A tryptophan on one of the target's strands sits at the centre of this site, with tyrosine and valine neighbours forming a hydrophobic patch beside lysine-rich loops. The target is a DUF2116 family Zn-ribbon domain-containing protein from Bacteroidota, possibly just one domain of it, and the binder is a nanobody. All structures and effects described here are computed by a model, and none has been verified by measurement.

Target: MTTTLNCKYCNEPLSGRADKIFCDPYCKSAFQYLKRKEKPKSLFEKVDKQLKLNRKILKQHNKIGVTTVREESLLDEGFNPKYFTNYWKNEKGDVYLFCYEYGFLRKFDKRKKLHRFVLVQWQAYMNSA

Starting nanobody: QVQLQESGGGSVQAGGSLTLSCAASGYTDSIAFMGWFRQAPGKENEGVAAINLIDGTATYADSVKGRFTISRDNAKDTVYLRMNSLKPEDTAIYYCASFNILSSSDDALEYWGQGTQVTVSS

Predicted structure:
Amino acid sequence: MTTTLNCKYCNEPLSGRADKIFCDPYCKSAFQYLKRKEKPKSLFEKVDKQLKLNRKILKQHNKIGVTTVREESLLDEGFNPKYFTNYWKNEKGDVYLFCYEYGFLRKFDKRKKLHRFVLVQWQAYMNSA
Amino acid sequence: QVQLQESGGGSVQAGGSLTLSCAASGYTDSIAFMGWFRQAPGKENEGVAAINLIDGTATYADSVKGRFTISRDNAKDTVYLRMNSLKPEDTAIYYCASFNILSSSDDALEYWGQGTQVTVSS
Repeated sequence: MTTTLNCKYCNEPLSGRADKIFCDPYCKSAFQYLKRKEKPKSLFEKVDKQLKLNRKILKQHNKIGVTTVREESLLDEGFNPKYFTNYWKNEKGDVYLFCYEYGFLRKFDKRKKLHRFVLVQWQAYMNSA
Repeated sequence: QVQLQESGGGSVQAGGSLTLSCAASGYTDSIAFMGWFRQAPGKENEGVAAINLIDGTATYADSVKGRFTISRDNAKDTVYLRMNSLKPEDTAIYYCASFNILSSSDDALEYWGQGTQVTVSS
């Protein structure tokens, strides 16, 4: 058992209970935040989190299995199209990228002069490619 | 080169029913999905229902499940949206869309109709 005489965050002398570690809830929260920042995230953790976020965003926008959305809308929510798990290529050569079961294809909308995503879900016919 | 024509829109009292139709013409052999989307004033376009033209599977938004039914004719050139138990929040312009995900042709990936107004009054 170890007792401390100084706050672990601000290093000020502690008063009160002998087992006290922090001055107050602020110092405790600030210390815990610093400890988390000291541990760098692995490439796996970064990629895994982004893939999961991408999948969540695609699922939220594609409730019925197929739709189209503005690129800006997805990017503003934190979608990053550089992160995907697999792909499917149709006979025309279009490449649909997937975050697990939810897919996307970037296209330019000539009428509105902006980019959109065509959103799809994985279908049985994509397995036999 | 797909053209989509919606019909069946109109005004109805809450609790009423309407059936929308979408006739596809042109080169329709490569259409993989057809669906209905709606846009209410000041809101973004949202998917309502879609049907997979290959296997007949229908999928619905949660807000319309149990009230709306999407179906197709035997020739797969027309899809219908039967809307029952209509609510004021169903008021929107309804668009038919087709999606050619499988195609090896130079056709566009998606085609849209002009829209049909549905108004549900309380």

Numbering runs sequentially along each chain and follows no antibody scheme. The tryptophan is target W88, and binder I101 in CDR3 packs against it and against target Y96 and V120. Each mutant carries one binder substitution and is compared with the template, the best design so far.

## Mutant 1: D107F

Binder D107, in CDR3, has no steady contact with the target. Following D107F, the binder is predicted to bind about as strongly as before. The phenylalanine finds no partner either, which probably explains the indifference, and the template stays.

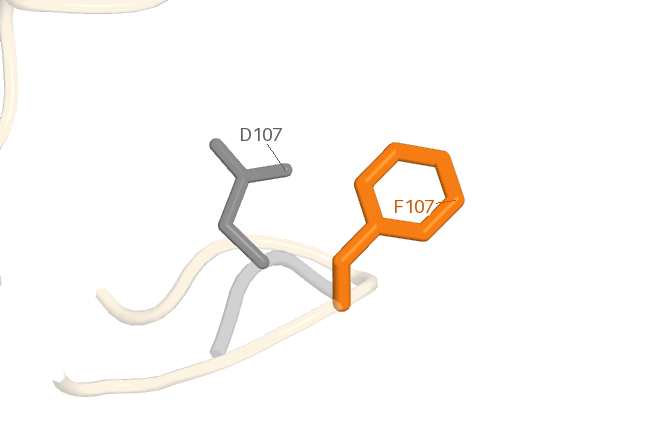
D107F, with the old binder laid onto the new pose and no target residue near enough to draw; close-ups show the old side chain gray, the new one orange and target residues blue. These views use one predicted model apiece and draw its polar contacts as dashes; a bond that most other predictions lack is treated as absent in the text.

## Mutant 2: F99A

Binder F99, in CDR3, packs against target strand residues V66 and T67. For the F99A variant, the modelled result is a large loss relative to the template. The mutant has no reliable pose, suggesting that a methyl group cannot replace the ring's broad hydrophobic surface.

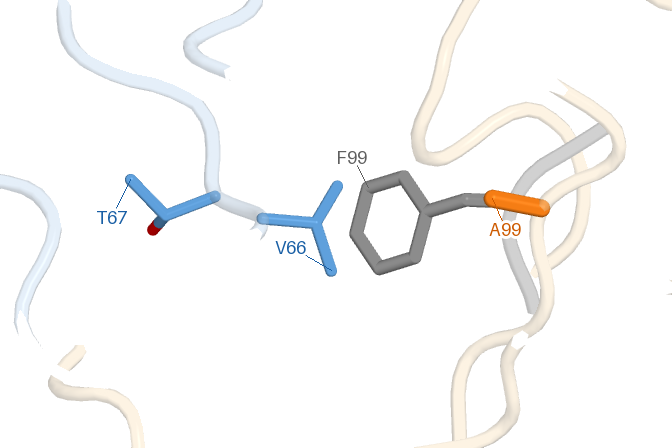
F99A beside target V66 and T67.

## Mutant 3: I54L

Binder I54, in CDR2, rests on Y125 in a target helix. The predicted binding of I54L is essentially unchanged, so the template stays. Leucine still covers Y125, although binder W112 loses touch with target T68. The tyrosine seems to accept either aliphatic shape.

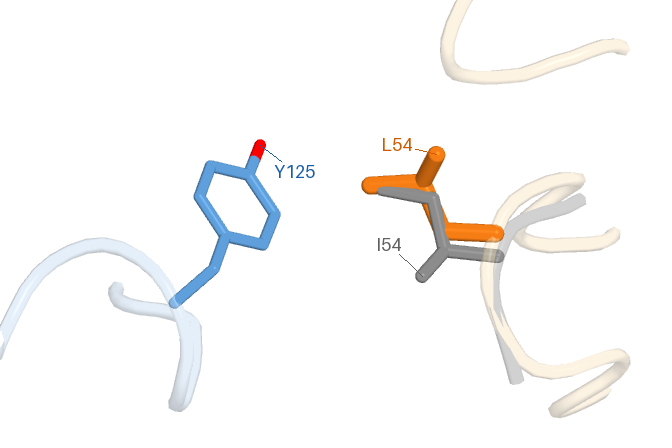
I54L beside target Y125.

## Mutant 4: F33A

Binder F33, in CDR1, packs against target V66 and Q123. Predicted affinity following F33A turns out higher, and this mutant becomes the template. Alanine keeps the V66 contact and gives up Q123. The ring may have been crowding this spot: a contact is not always a benefit.

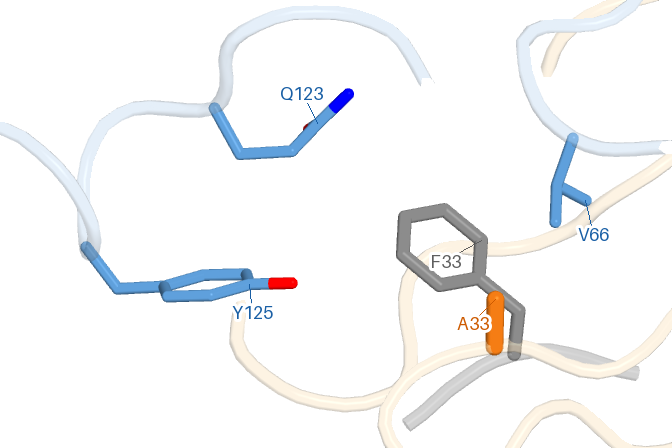
F33A with target V66, Q123 and Y125.

## Mutant 5: D107F

In the template carrying A33, binder D107 still lacks a steady partner. Once D107F is in this sequence, affinity is expected to be far lower. The model cannot place the mutant with confidence. The contacts do not explain why, but a substitution tolerated in one background clearly need not be in another.

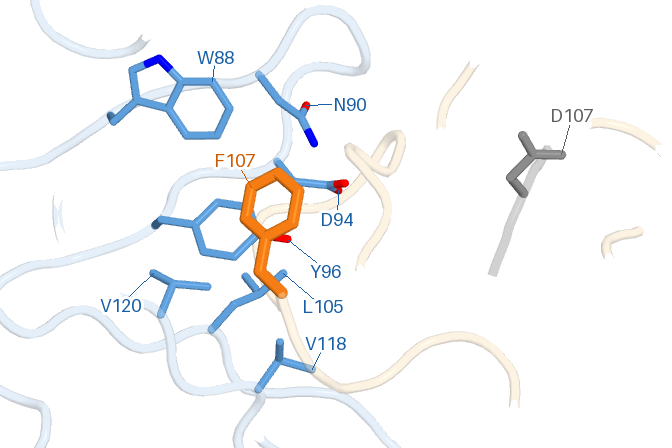
D107F laid onto the template's pose, with target W88, N90, D94, Y96, L105, V118 and V120.

## Mutant 6: S104G

Binder S104, in CDR3, only grazes target K92. Following S104G, the binder is predicted to bind much more weakly, and no dependable pose emerges. So faint a contact hardly accounts for this; glycine's flexibility may unsettle a loop that serine helps to shape.

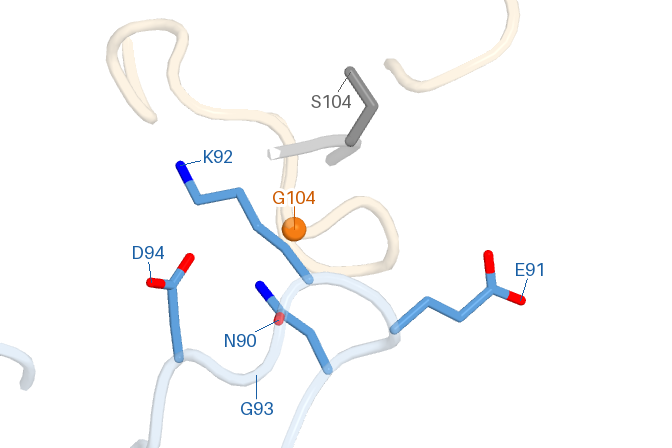
S104G laid onto the template's pose, with target N90, E91, K92, G93 and D94.

## Mutant 7: A32S

Binder A32, in CDR1, lightly brushes target Y125. For A32S, the computed result is a gain in binding, and the substitution is carried forward.

Serine itself makes no steady target contact, and the new interactions appear in CDR3. Binder L102 forms a backbone-to-backbone hydrogen bond with target E91, binder S103 packs on that same glutamate, and the backbone of binder D106 bonds to target K107. The effect is probably indirect, with CDR1 influencing how CDR3 sits.

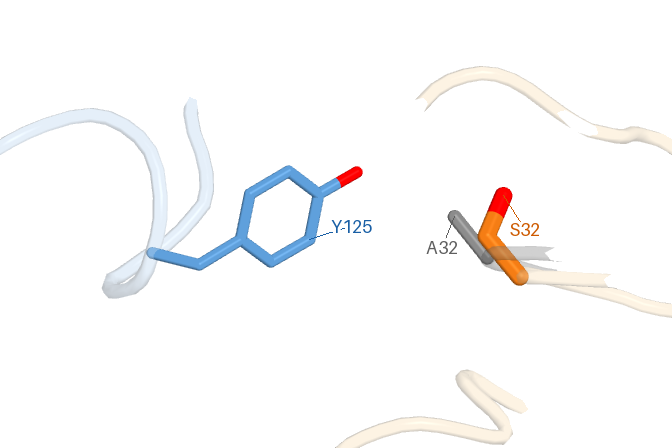
A32S beside target Y125.

## Mutant 8: D107F

With S32 and A33 in the template, binder D107 forms a salt bridge with target K110. The prediction for D107F here is weakened binding.

Phenylalanine cannot pair with the lysine and finds nothing else. Target K107 also loses its bonds to binder D106 and E110, while binder L109 gains packing on it and the binder L102 backbone bonds to target N90. Lost charge pairing plausibly matters here, though it cannot explain the loss in mutant 5.

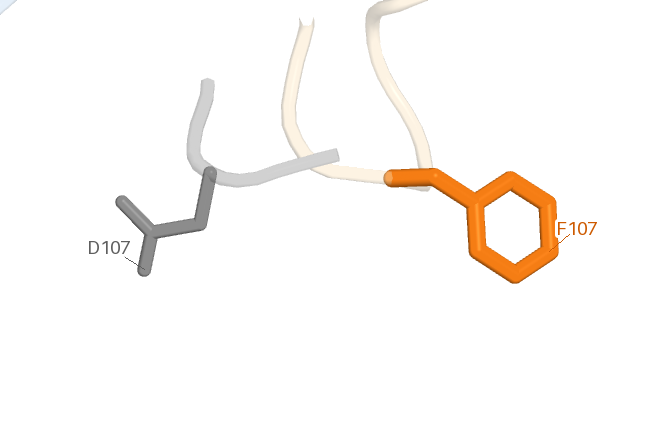
D107F, with the old binder laid onto the new pose and no target residue within drawing range.

## Mutant 9: T59R

Binder T59, in CDR2, packs against target loop residue I64. Modelled affinity following T59R turns out lower. Arginine keeps I64 and adds a hydrogen bond to target Q121, and binder L109 meets target K107. However, binder L102 and S103 both let go of target E91, which may outweigh those additions.

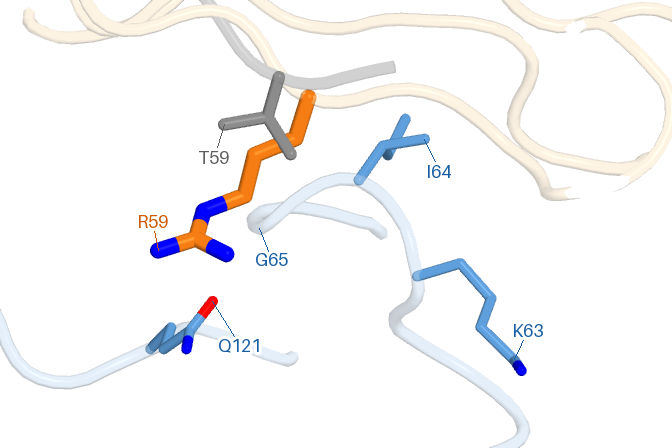
T59R with target K63, I64, G65 and Q121.

## Mutant 10: S105R

Binder S105, in CDR3, makes only glancing contact with target D94. Once S105R is in the sequence, affinity is expected to drop. Arginine forms no salt bridge with that aspartate, or any other steady contact. Binder L109 gains packing on target K107, but binder E110 loses its salt bridge there. A long cation may be unwelcome among these lysines.

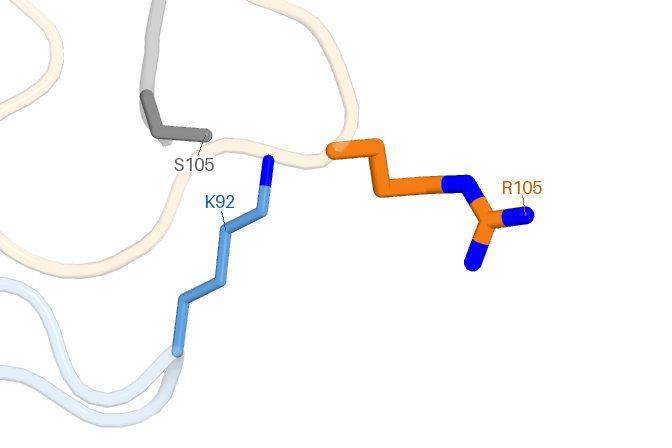
S105R near target K92, with the old binder laid onto the new pose.

## Mutant 11: T59V

Valine matches the shape of binder T59, which lies against target I64, but has a methyl in place of the hydroxyl. Following T59V, the binder is predicted to bind more weakly. The I64 packing persists, so the contacts offer no explanation. Since arginine also fares worse, threonine's combination of small size and polarity may matter.

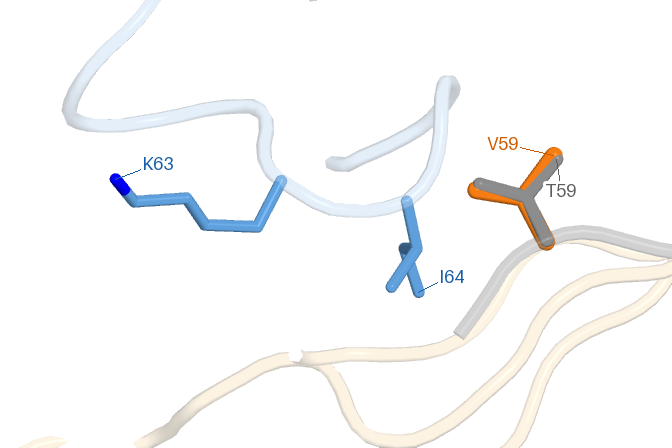
T59V beside target K63 and I64.

## Mutant 12: L109F

Binder L109, in CDR3, packs on target strand residue V118 in the current template. For L109F, the computed result is a large loss of binding, with no trustworthy pose. The rigid, larger ring probably does not fit where leucine does.

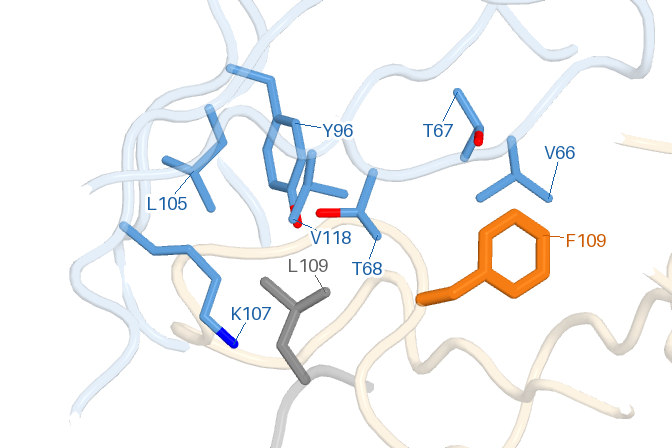
L109F laid onto the template's pose, with target V66, T67, T68, Y96, L105, K107 and V118.

## Mutant 13: S104Q

The backbone of binder S104 now hydrogen-bonds to target N90. Predicted binding for S104Q is greatly weakened.

Glutamine merely skims target N90, K92, D94, L105 and K107. Binder S103 loses target E91, and binder E110 loses its salt bridge to target K107, although binder L109 gains packing there. Together with the glycine result, this suggests that the loop needs a side chain here, but a small one.

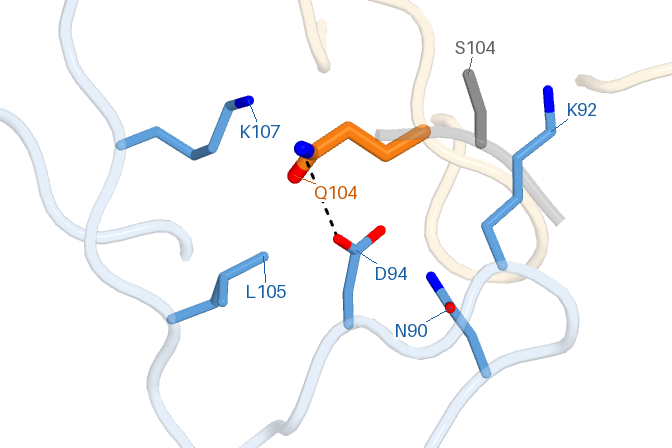
S104Q among target N90, K92, D94, L105 and K107.

## Mutant 14: D106L

Binder D106, in CDR3, bonds through its backbone to target K107. Predicted affinity following D106L turns out far lower.

Leucine keeps that bond and packs on the lysine, as binder L109 now does too. Binder L102 gains a backbone bond to target N90, while binder S103 loses target E91. The added contacts evidently do not compensate, perhaps because a negative charge suits this basic surface better.

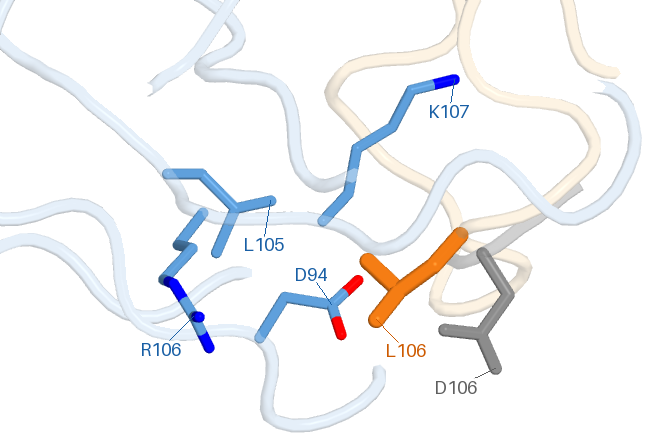
D106L with target D94, L105, R106 and K107.

## Mutant 15: I54E

Binder I54 still lies against target Y125. Once I54E is in the sequence, affinity is expected to be much lower. Glutamate makes no steady contact with the target. Given that leucine is tolerated, the tyrosine ring appears to need a hydrophobic partner.

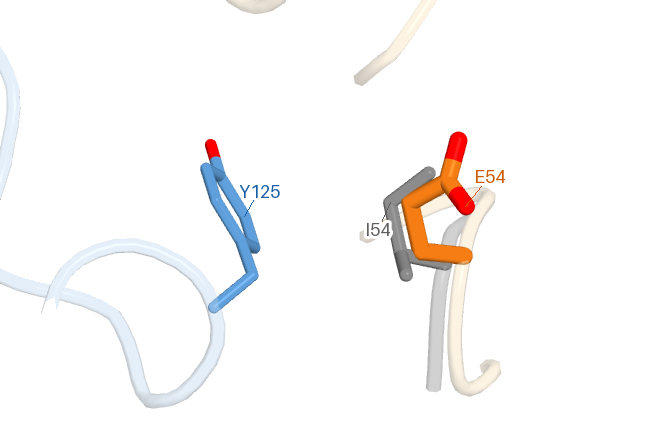
I54E near target Y125.

## Mutant 16: L102I

Binder L102, in CDR3, packs on target W88 and Y125 and shares a backbone hydrogen bond with target E91. Following L102I, the binder is predicted to bind more strongly, and this mutant becomes the template.

Isoleucine gives up W88, keeps Y125 and the backbone bond, and adds packing on E91. Binder S105 now packs on target K92 and hydrogen-bonds to target D94. Branching close to the backbone may steady CDR3 against this target loop.

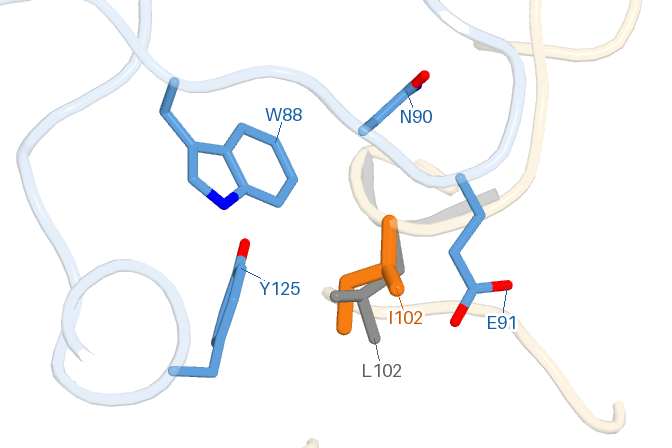
L102I with target W88, N90, E91 and Y125.

## Mutant 17: T59V

In the template carrying I102, binder T59 continues to pack on target I64. For T59V in this background, the modelled result is a large loss. Valine keeps I64 and binder E110 gains a salt bridge with target R116, but binder S105 loses target K92 and D94. Threonine may help set the whole pose, though the local contacts do not show how.

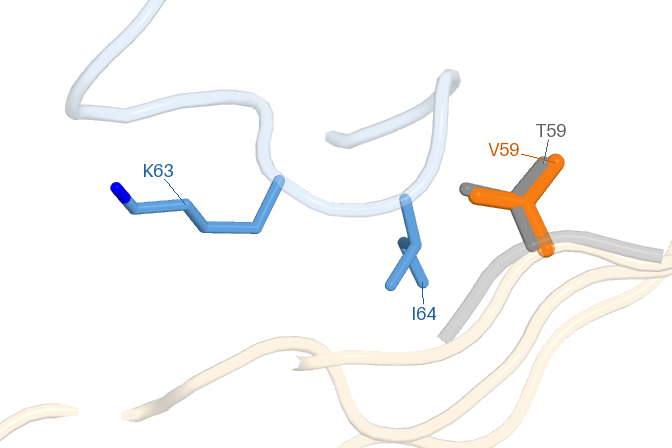
T59V next to target K63 and I64.

## The resulting design

The best design carries A32S, F33A and L102I. It is predicted to bind far better than the starting nanobody, and its interface is modelled with confidence.

Final nanobody: QVQLQESGGGSVQAGGSLTLSCAASGYTDSISAMGWFRQAPGKENEGVAAINLIDGTATYADSVKGRFTISRDNAKDTVYLRMNSLKPEDTAIYYCASFNIISSSDDALEYWGQGTQVTVSS

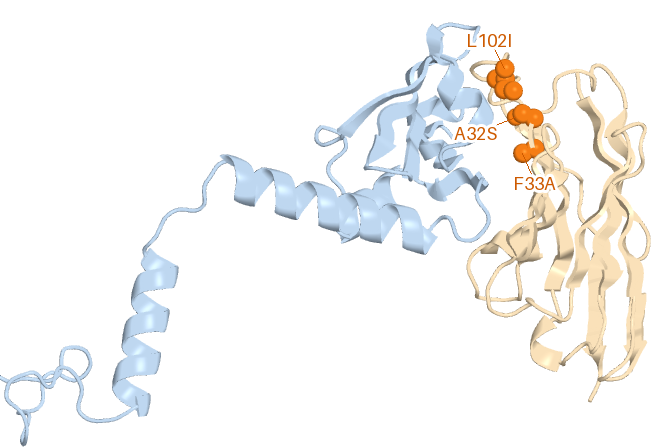
The whole final complex, with the target pale blue, the binder pale orange and the side chains that differ from the start as orange spheres.

## What this target wants

The predictions favor a hydrophobic core. Binder F99 covers target V66 and T67, binder I101 sits on target W88, Y96 and V120, and binder L109 meets target V118. Target Y125 takes aliphatic partners, with isoleucine or leucine at binder position 54 and preferably isoleucine at 102. Binder F37, A50 and T59 surround target I64, while binder W112 lies on target T68 and binder N52 bonds to target Q123. Of these supporting positions only 59 is tested, and it prefers threonine.

Around that core, the predictions favor small residues at binder positions 32 and 33, serines at 104 and 105 facing target N90 to D94, and acidic residues at 106, 107 and 110 facing target K107 and K110. They disfavor shrinking binder F99, enlarging binder L109, putting glutamate against target Y125, exchanging the CDR3 serines for glycine or long side chains, and replacing the CDR3 aspartates with hydrophobic residues.